Changing an antibody Fv against Cohaesibacter cytochrome c

The starting design was an antibody Fv, modelled against helices and an adjoining loop of cytochrome c from Cohaesibacter.

Target: MPLKRSIFFALCLTLSGAALAHQSVKNPAVKARMDGMVTINAAMKNLAQMAKGAAPYQQTTTDSAFKAIIEQSSKVPELFRSRQDDPVSEALPAIWSDFDVFSNKAKALQQAAEKASSAVTDQASLRSAMRAIGVTCKACHDSYRK

Starting design: VH: QVQLQQSGPGLVKPSGTLSLTCAVSGASIAYIYPWSWVRQSPGRGLEWIGGINFIEDTYYSPSLKSRVTMSVDQPKNQFSLHLTSVTAADTAVYYCARVGRRSSYWGQGTLVTVSS VL: DIQLTQSPSSLSVSVGDRVTITCRASQANSKYFAWYQQKPGKAPKLLLYAASNLQSGVPSRFSGSGSGTDFTLTISSLQPEDFATYYCQHHDDKWFFGGGTKVEIK

In silico complex, binder last:
Amino acid sequence: MPLKRSIFFALCLTLSGAALAHQSVKNPAVKARMDGMVTINAAMKNLAQMAKGAAPYQQTTTDSAFKAIIEQSSKVPELFRSRQDDPVSEALPAIWSDFDVFSNKAKALQQAAEKASSAVTDQASLRSAMRAIGVTCKACHDSYRK
Amino acid sequence: QVQLQQSGPGLVKPSGTLSLTCAVSGASIAYIYPWSWVRQSPGRGLEWIGGINFIEDTYYSPSLKSRVTMSVDQPKNQFSLHLTSVTAADTAVYYCARVGRRSSYWGQGTLVTVSS
Amino acid sequence: DIQLTQSPSSLSVSVGDRVTITCRASQANSKYFAWYQQKPGKAPKLLLYAASNLQSGVPSRFSGSGSGTDFTLTISSLQPEDFATYYCQHHDDKWFFGGGTKVEIK
């Protein structure tokens, strides 16, 4: 049984599990979904490090991270439209049986990141924004991840 | 599989500080769901003490807030509880836990006795 | 903050009985509402999540219902291994527990 040392790392490993299926993958939607989630996760980690004071606050890094989250979250409904079955994936089938609700939760992440991008100017406002973004992350994970 | 392993002394003197550590394996301490401490006095119900989230915000029970601190040691993948100015009323089994909507992970429990 | 009023505080029952435990919340989101079973010397064990969903490995004699603020745990036919203490929980950012219901053999 694979070791679940980190949800963020397990998510990346889960996406990479599709690449372990032999020869090159010919499904660009699966690859684009994997790349998008990796990008969101990396941006969230950068923001969290600044929010908790583990890295100094930098406005340019913050703006770039929110831009990445906004761009990738806006693509999530289309990236997940095609139903994919992957034995290492932690995605639940409920994504496709309840796709409109899934899409709205992705849109909520996009909207939270857009609001944060216009409002965040320091560590304190970043912490406040990360609480709001965290709510949207939990809402999706509650219903659509194992 | 996520596992929570507790450590810390089981005997604390009155007016001292209760200190416990929870080592996490199978998941990162930076996980989106908060990590919590819960206690249960002998023959009594469960009492949430507090939690610490992925950006190290802390949420504490109002009745304990003035005496509680929690912290994360991310390199060691651990989180800790400190409860100051303890009395016999703080004698309890202490649990660390992480609860998501579909999952619940608990440490093994540590009986902490406050006694001279 | 959320208050959970769990009733009854104890039950004296026989194997085969239907057991009903209630939990009234001052406010609640049912997707964060859970039921736990706890036996002496053990950590609480998750029985039901999101008010009515059975956790993997929990027998089908356990069921949950409720939305809004009134929640119920039912054991349709009590078995010897079900003598335990049961807790309701609301677990958003802050956690709140009911006072517990001790189910004892009559």

Numbering is sequential along each chain. Heavy Phe54 and Ile55 in CDR-H2 lay on a largely nonpolar target patch around Ala48 and Met130, flanked by heavy Glu56 at target Lys52 and heavy Asp57 at target Arg127 and Arg131. CDR-H1 and CDR-H3 met the target stretch from Cys137 to Asp142. All structures and binding effects here were computed, and none has been tested by experiment. Each design was compared with the baseline, the best design up to that point.

Design 1. Heavy aspartate 57, which formed salt bridges with target Arg127 and Arg131, was changed to phenylalanine. The design scored below the baseline. The model could not place it reliably, probably because an uncharged ring cannot replace a carboxylate between arginines.

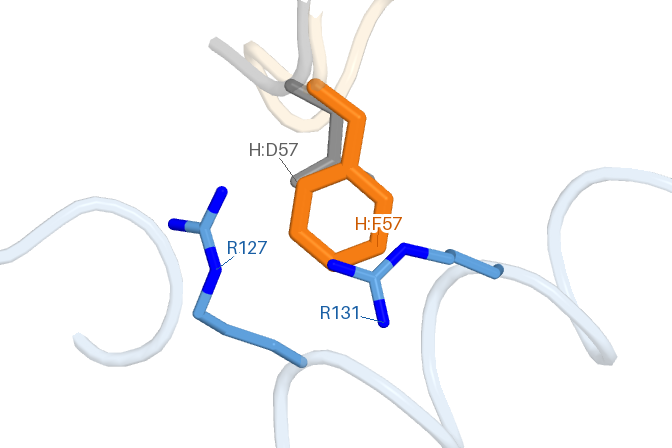
Heavy aspartate 57 to phenylalanine, overlaid on the baseline pose near target Arg127 and Arg131, with the old side chain gray, the new one orange and target residues blue. Throughout, dashed lines are the polar contacts of just the one model drawn; only those that persist from model to model count as bonds in the text.

Design 2. Heavy alanine 27, a CDR-H1 residue with no consistent target contact, became tryptophan. The predicted effect was neutral, and the baseline stayed. The indole rested against target Arg145, a contact that apparently added little.

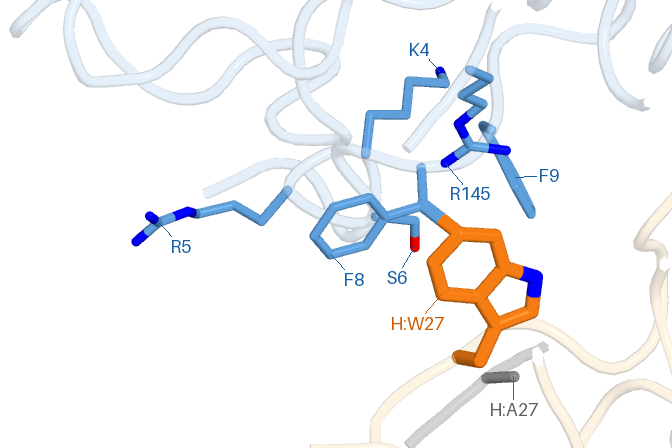
Heavy alanine 27 to tryptophan, with target Arg5, Phe8, Phe9 and Arg145.

Design 3. Heavy tyrosine 33 was changed to glutamate, and light tyrosine 32 to phenylalanine. The former lay against target Lys138 and Asp142 and hydrogen-bonded to Asp142, which the latter only grazed. By the model, this design was less likely to bind. Its pose was uncertain. Losing a ring and placing an acid beside Asp142 may have hurt, though the changes were not separated.

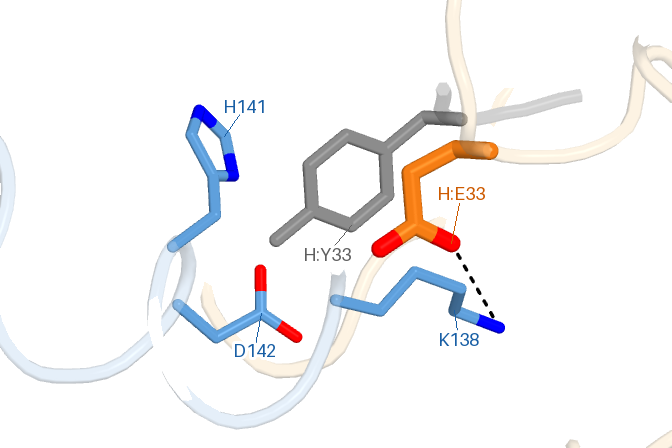
Heavy tyrosine 33 to glutamate, with target Lys138, His141 and Asp142.

Design 4. Heavy glycine 100 in CDR-H3, which had no lasting hold on the target, became glutamate. The design scored level with the baseline and was set aside. The pose moved, but the glutamate found no regular partner either.

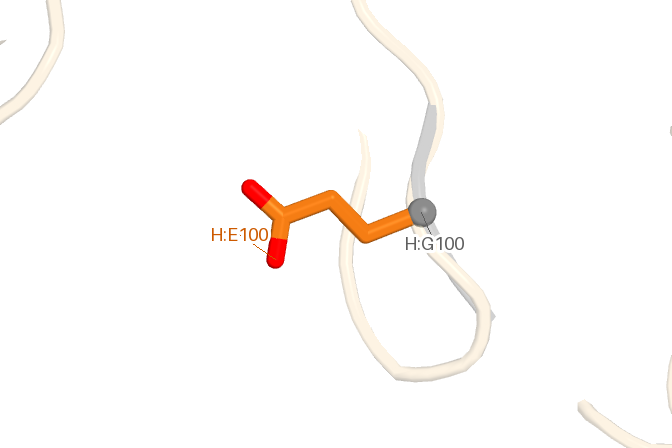
Heavy glycine 100 to glutamate, with no target residue close enough to draw.

Design 5. Three heavy-chain changes came together: isoleucine 32 to leucine, tyrosine 33 to lysine and glutamate 56 to arginine. Ile32 had touched target Cys137 and Lys138, Tyr33 had engaged Lys138 and Asp142, and Glu56 had rested on Lys52. The predicted effect was strongly negative. No dependable pose emerged. Loss of the ring and repulsion from Lys52 were both plausible causes.

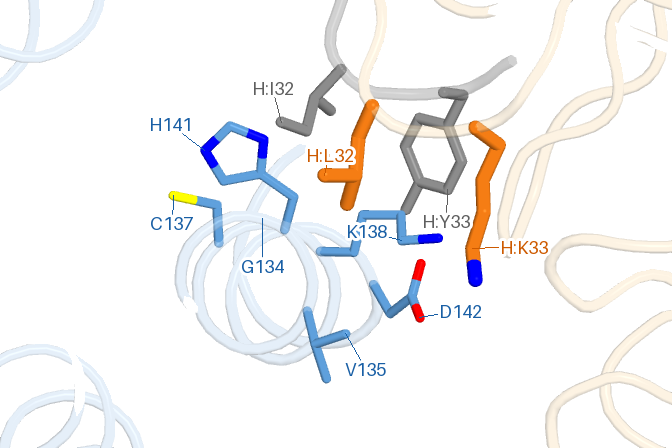
Heavy isoleucine 32 to leucine and tyrosine 33 to lysine, overlaid on the baseline pose near target Cys137, Lys138 and Asp142.

Design 6. In the heavy chain, alanine 27 went to valine, alanine 30 to proline and glutamate 56 to arginine. Only Glu56 had a regular contact, with target Lys52. This design scored far below the baseline, and its placement was unresolved. Arginine beside Lys52 was again a suspect, although proline could also have distorted CDR-H1.

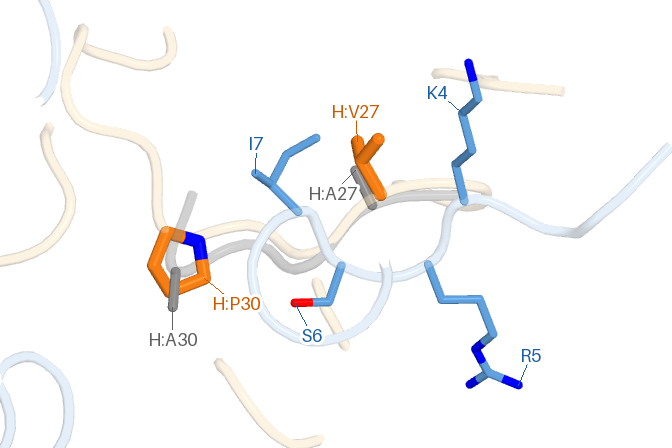
Heavy alanine 30 to proline and alanine 27 to valine, overlaid on the baseline pose near target Lys4, Arg5, Ser6 and Ile7.

Design 7. Heavy serine 28, which did not consistently reach the target, was changed to threonine. The modelled interaction was essentially unchanged, so the baseline stood. The pose shifted, but the added methyl group gained no contact.

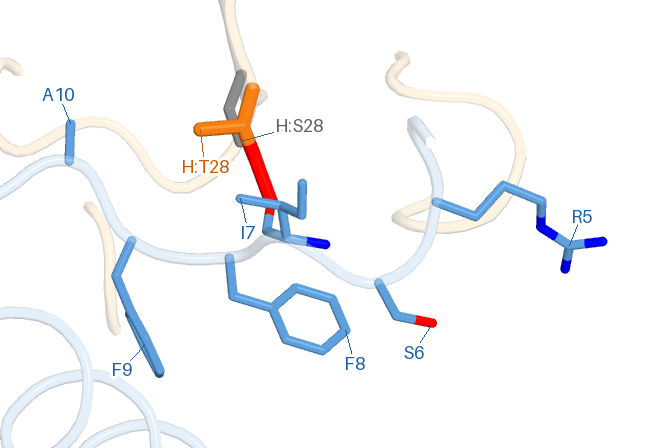
Heavy serine 28 to threonine, with target residues Arg5 through Ala10.

Design 8. Heavy alanine 30 became phenylalanine, and light aspartate 93 in CDR-L3 became tryptophan. Neither had a stable contact before. The design was expected to be a much stronger binder and became the baseline. Heavy Phe30 settled against target Asn41, Met44, Lys45 and Ala48, and light Trp93 against Lys138. Heavy Phe54 left Ala48, and heavy Ile55 stopped packing against Ala51 and Arg127. The surface covered by the new rings probably outweighed those losses, though neither change was tried alone.

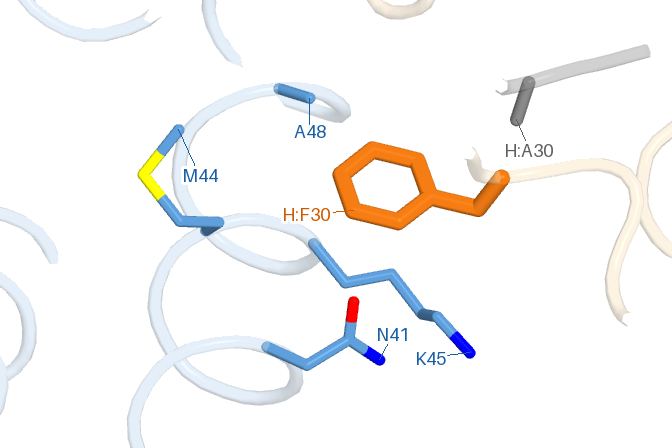
Heavy alanine 30 to phenylalanine, with target Asn41, Met44, Lys45 and Ala48.

Design 9. Heavy arginine 101, which leaned on target Asp142 and hydrogen-bonded to its backbone, was changed to valine. The modelled interaction got stronger, and the change was carried forward. Valine still touched Asp142, while neighbouring heavy Arg102 gained hydrogen bonds to the backbone of target Asp142 and Arg145. The smaller residue may have let that neighbour settle into place.

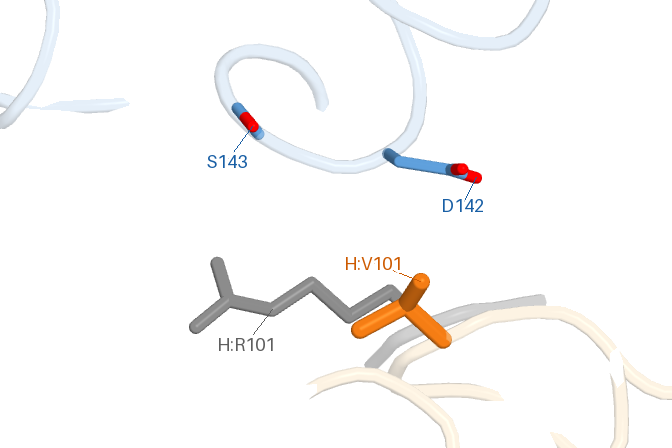
Heavy arginine 101 to valine, with target Asp142 and Ser143.

Design 10. Heavy asparagine 53 went to aspartate, heavy glycine 100 to glutamate and light tyrosine 32 to histidine. Only the tyrosine had a persistent contact, by now packing against and hydrogen-bonding to target Asp142. The design scored above the baseline and replaced it, keeping all three changes. Histidine retained the hydrogen bond, light Trp93 reached target Gly134, and neither acid found a partner. The contacts did not clearly explain the gain, though extra negative charge might suit this lysine- and arginine-rich site.

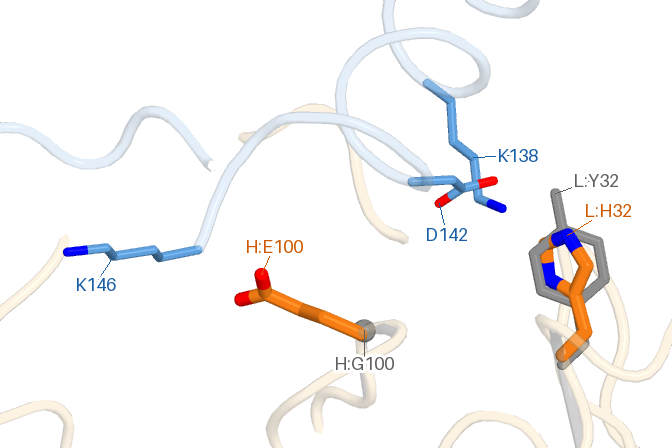
Light tyrosine 32 to histidine and heavy glycine 100 to glutamate, with target Lys138, Asp142 and Lys146.

Design 11. The changes were heavy isoleucine 32 to valine, heavy isoleucine 55 to leucine and light aspartate 92 to lysine. Ile32 had covered target Gly134, Cys137 and Lys138. Ile55 had touched Ala48 and Met130, its backbone bonding to Arg127, and Asp92 had paired with Lys138 while sitting near Asp142. The predicted effect was strongly negative. In a shifted pose, valine missed Gly134, leucine lost the backbone bond and lysine had no partner. New salt bridges elsewhere apparently could not compensate.

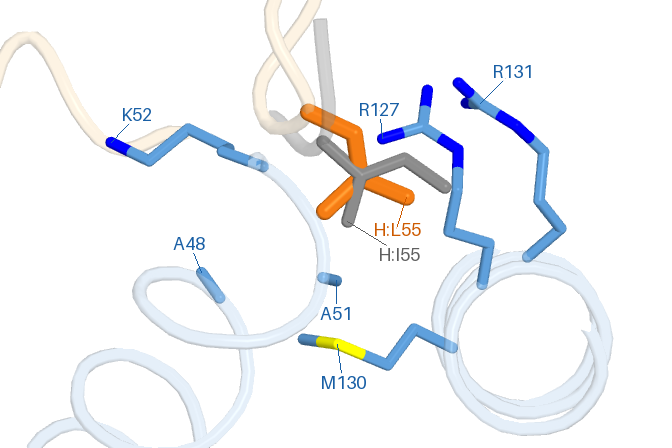
Heavy isoleucine 55 to leucine, with target Ala48, Arg127, Met130 and Arg131.

Design 12. Heavy phenylalanine 54 became arginine, and heavy glutamate 56 became lysine. The ring had lain on target Met44, Met130 and Gly134, and the acid had formed a salt bridge with Lys52. The design was expected to be a weaker binder. Arginine merely brushed the patch, lysine touched Lys52 without the bridge, and heavy Ile32 lost its packing. Positive charge probably suited neither spot.

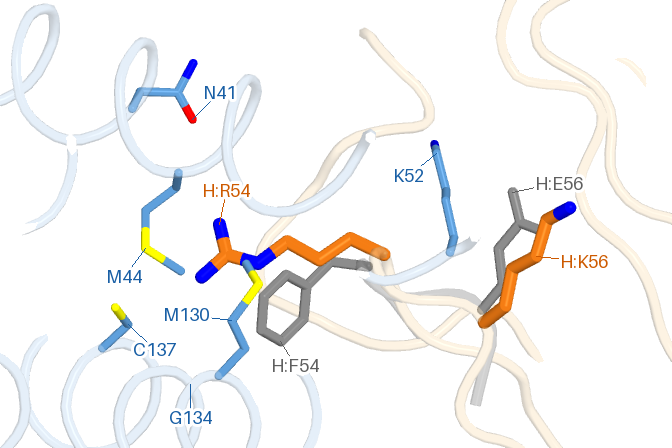
Heavy phenylalanine 54 to arginine and glutamate 56 to lysine, with target Met44, Lys52, Met130 and Gly134.

Design 13. Heavy phenylalanine 30, which spanned target Met44, Lys45 and Ala48, went to threonine, and heavy isoleucine 55, on Ala48 and Met130, went to tryptophan. The model made this design much less likely to bind. Threonine reached only Lys45. Tryptophan gained contacts with Arg131 and Gly134 but left Ala48, while heavy Phe54 and light Trp93 lost Gly134. This suggested both an underfilled patch and crowding nearby.

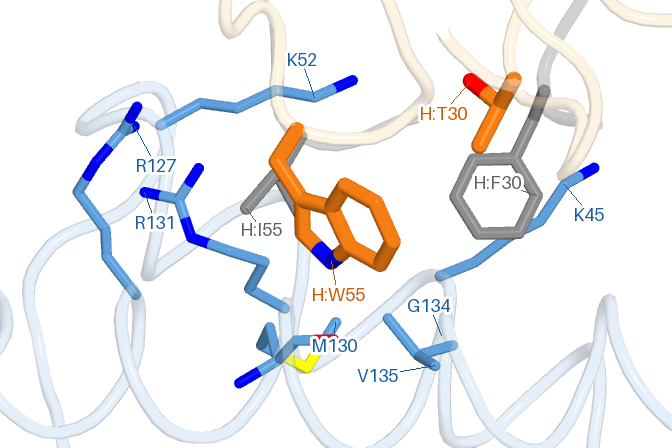
Heavy isoleucine 55 to tryptophan and phenylalanine 30 to threonine, with target Lys45, Met130, Arg131 and Gly134.

Design 14. Heavy phenylalanine 54 was changed to glycine, and heavy isoleucine 55 and arginine 102 each to valine. The first pair had covered the patch around target Met130, while Arg102 had touched Leu92 and bonded to the backbone of Asp142 and Arg145. The design scored far below the baseline. The model found no convincing pose, probably because separate parts of the interface were stripped at once.

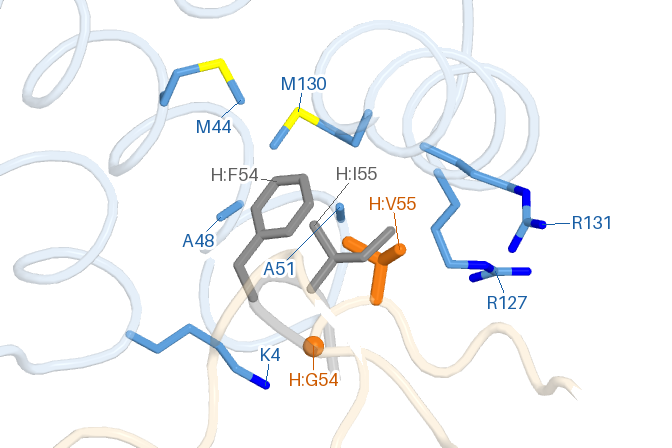
Heavy isoleucine 55 to valine and phenylalanine 54 to glycine, with target Met44, Ala48 and Met130.

Design 15. Heavy aspartate 57 became glutamine, light lysine 31 became arginine and light tryptophan 93 became glycine. Asp57 had bridged target Arg127 and Arg131, Lys31 had touched Asp142 and hydrogen-bonded to Ser143, and Trp93 had covered Gly134, Val135 and Lys138. The modelled interaction got weaker. The pose moved, glutamine managed only a hydrogen bond to Arg127, and glycine touched nothing consistently. Arginine kept Ser143 but sat near the like-charged Lys105. Any of these could have contributed.

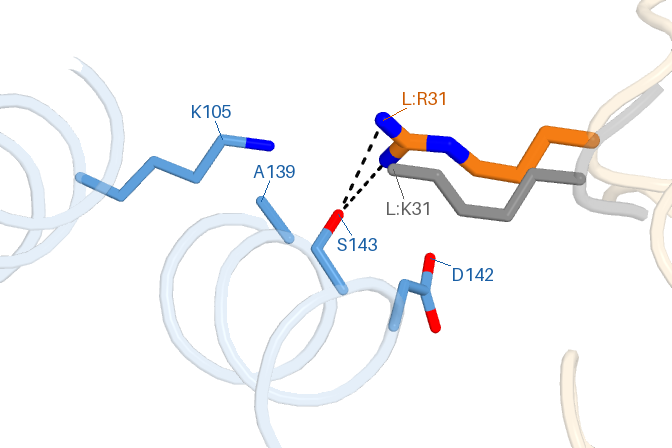
Light lysine 31 to arginine, with target Lys105, Asp142 and Ser143.

Design 16. Heavy tyrosine 33 was changed to arginine. It had lain against target Lys138 and His141 and hydrogen-bonded to both the side chain and backbone of Asp142. The predicted effect was negative. Arginine formed a salt bridge with Asp142 but gave up the packing. Together with the glutamate and lysine designs, this suggested that the ring and hydroxyl mattered more than either charge.

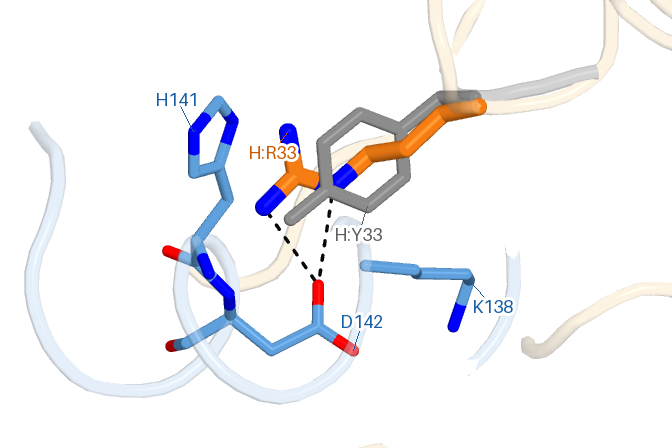
Heavy tyrosine 33 to arginine, with target Lys138, His141 and Asp142.

Design 17. In the heavy chain, isoleucine 55 went to phenylalanine, glutamate 100 to aspartate and valine 101 to isoleucine. Ile55 had touched target Ala48 and Met130 and bonded to Arg127, Glu100 had no partner, and Val101 had touched Asp142. The design was expected to be a much weaker binder. Contacts at 100 and 101 were unchanged, but phenylalanine lost Ala48 and the Arg127 bond, and heavy Phe54 left Met130. A poor fit at 55 seemed the likeliest cause, despite new polar contacts elsewhere.

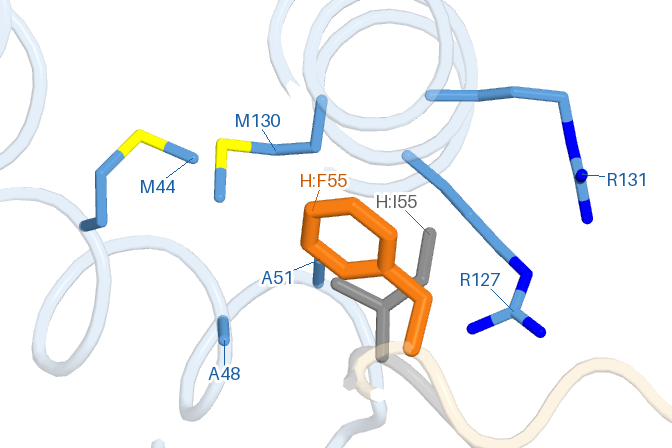
Heavy isoleucine 55 to phenylalanine, with target Ala48, Arg127, Met130 and Arg131.

Design 10 was the best overall, scoring far above the start with a confidently modelled interface. It carried heavy Phe30, Asp53, Glu100 and Val101, and light His32 and Trp93.

Final design: VH: QVQLQQSGPGLVKPSGTLSLTCAVSGASIFYIYPWSWVRQSPGRGLEWIGGIDFIEDTYYSPSLKSRVTMSVDQPKNQFSLHLTSVTAADTAVYYCARVEVRSSYWGQGTLVTVSS VL: DIQLTQSPSSLSVSVGDRVTITCRASQANSKHFAWYQQKPGKAPKLLLYAASNLQSGVPSRFSGSGSGTDFTLTISSLQPEDFATYYCQHHDWKWFFGGGTKVEIK

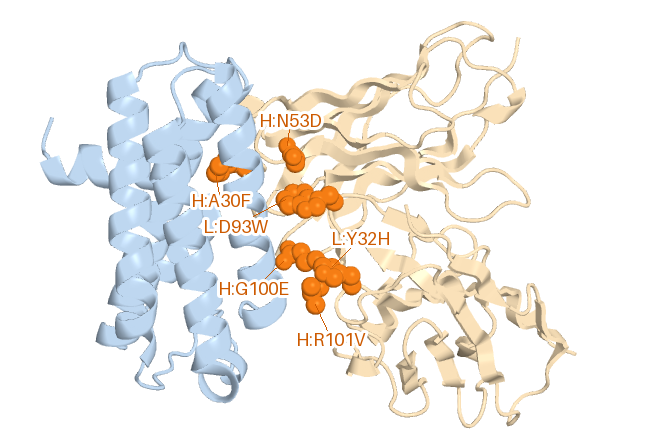
The final complex, with the target pale blue, the binder pale orange and side chains that differ from the start as orange spheres.

The predictions favored broad nonpolar coverage of the target's helices: aromatic rings at heavy 30 and 54 around Met44, tryptophan at light 93 over Gly134, Val135 and Lys138, and isoleucines at heavy 32 and 55. Every design replacing heavy Ile55 scored far lower, though each carried other changes. Acids were favored opposite the target's basic residues, with heavy Glu56 at Lys52, heavy Asp57 at Arg127 and Arg131, and light Asp92 at Lys138. Around target Asp142, the model preferred heavy Tyr33 and a compact heavy Val101, with heavy Arg102 and light His32 supplying hydrogen bonds. It disfavored designs that put charge at heavy 33, introduced positive residues at heavy 54 or 56, removed the acid at heavy 57 or shrank the interface rings.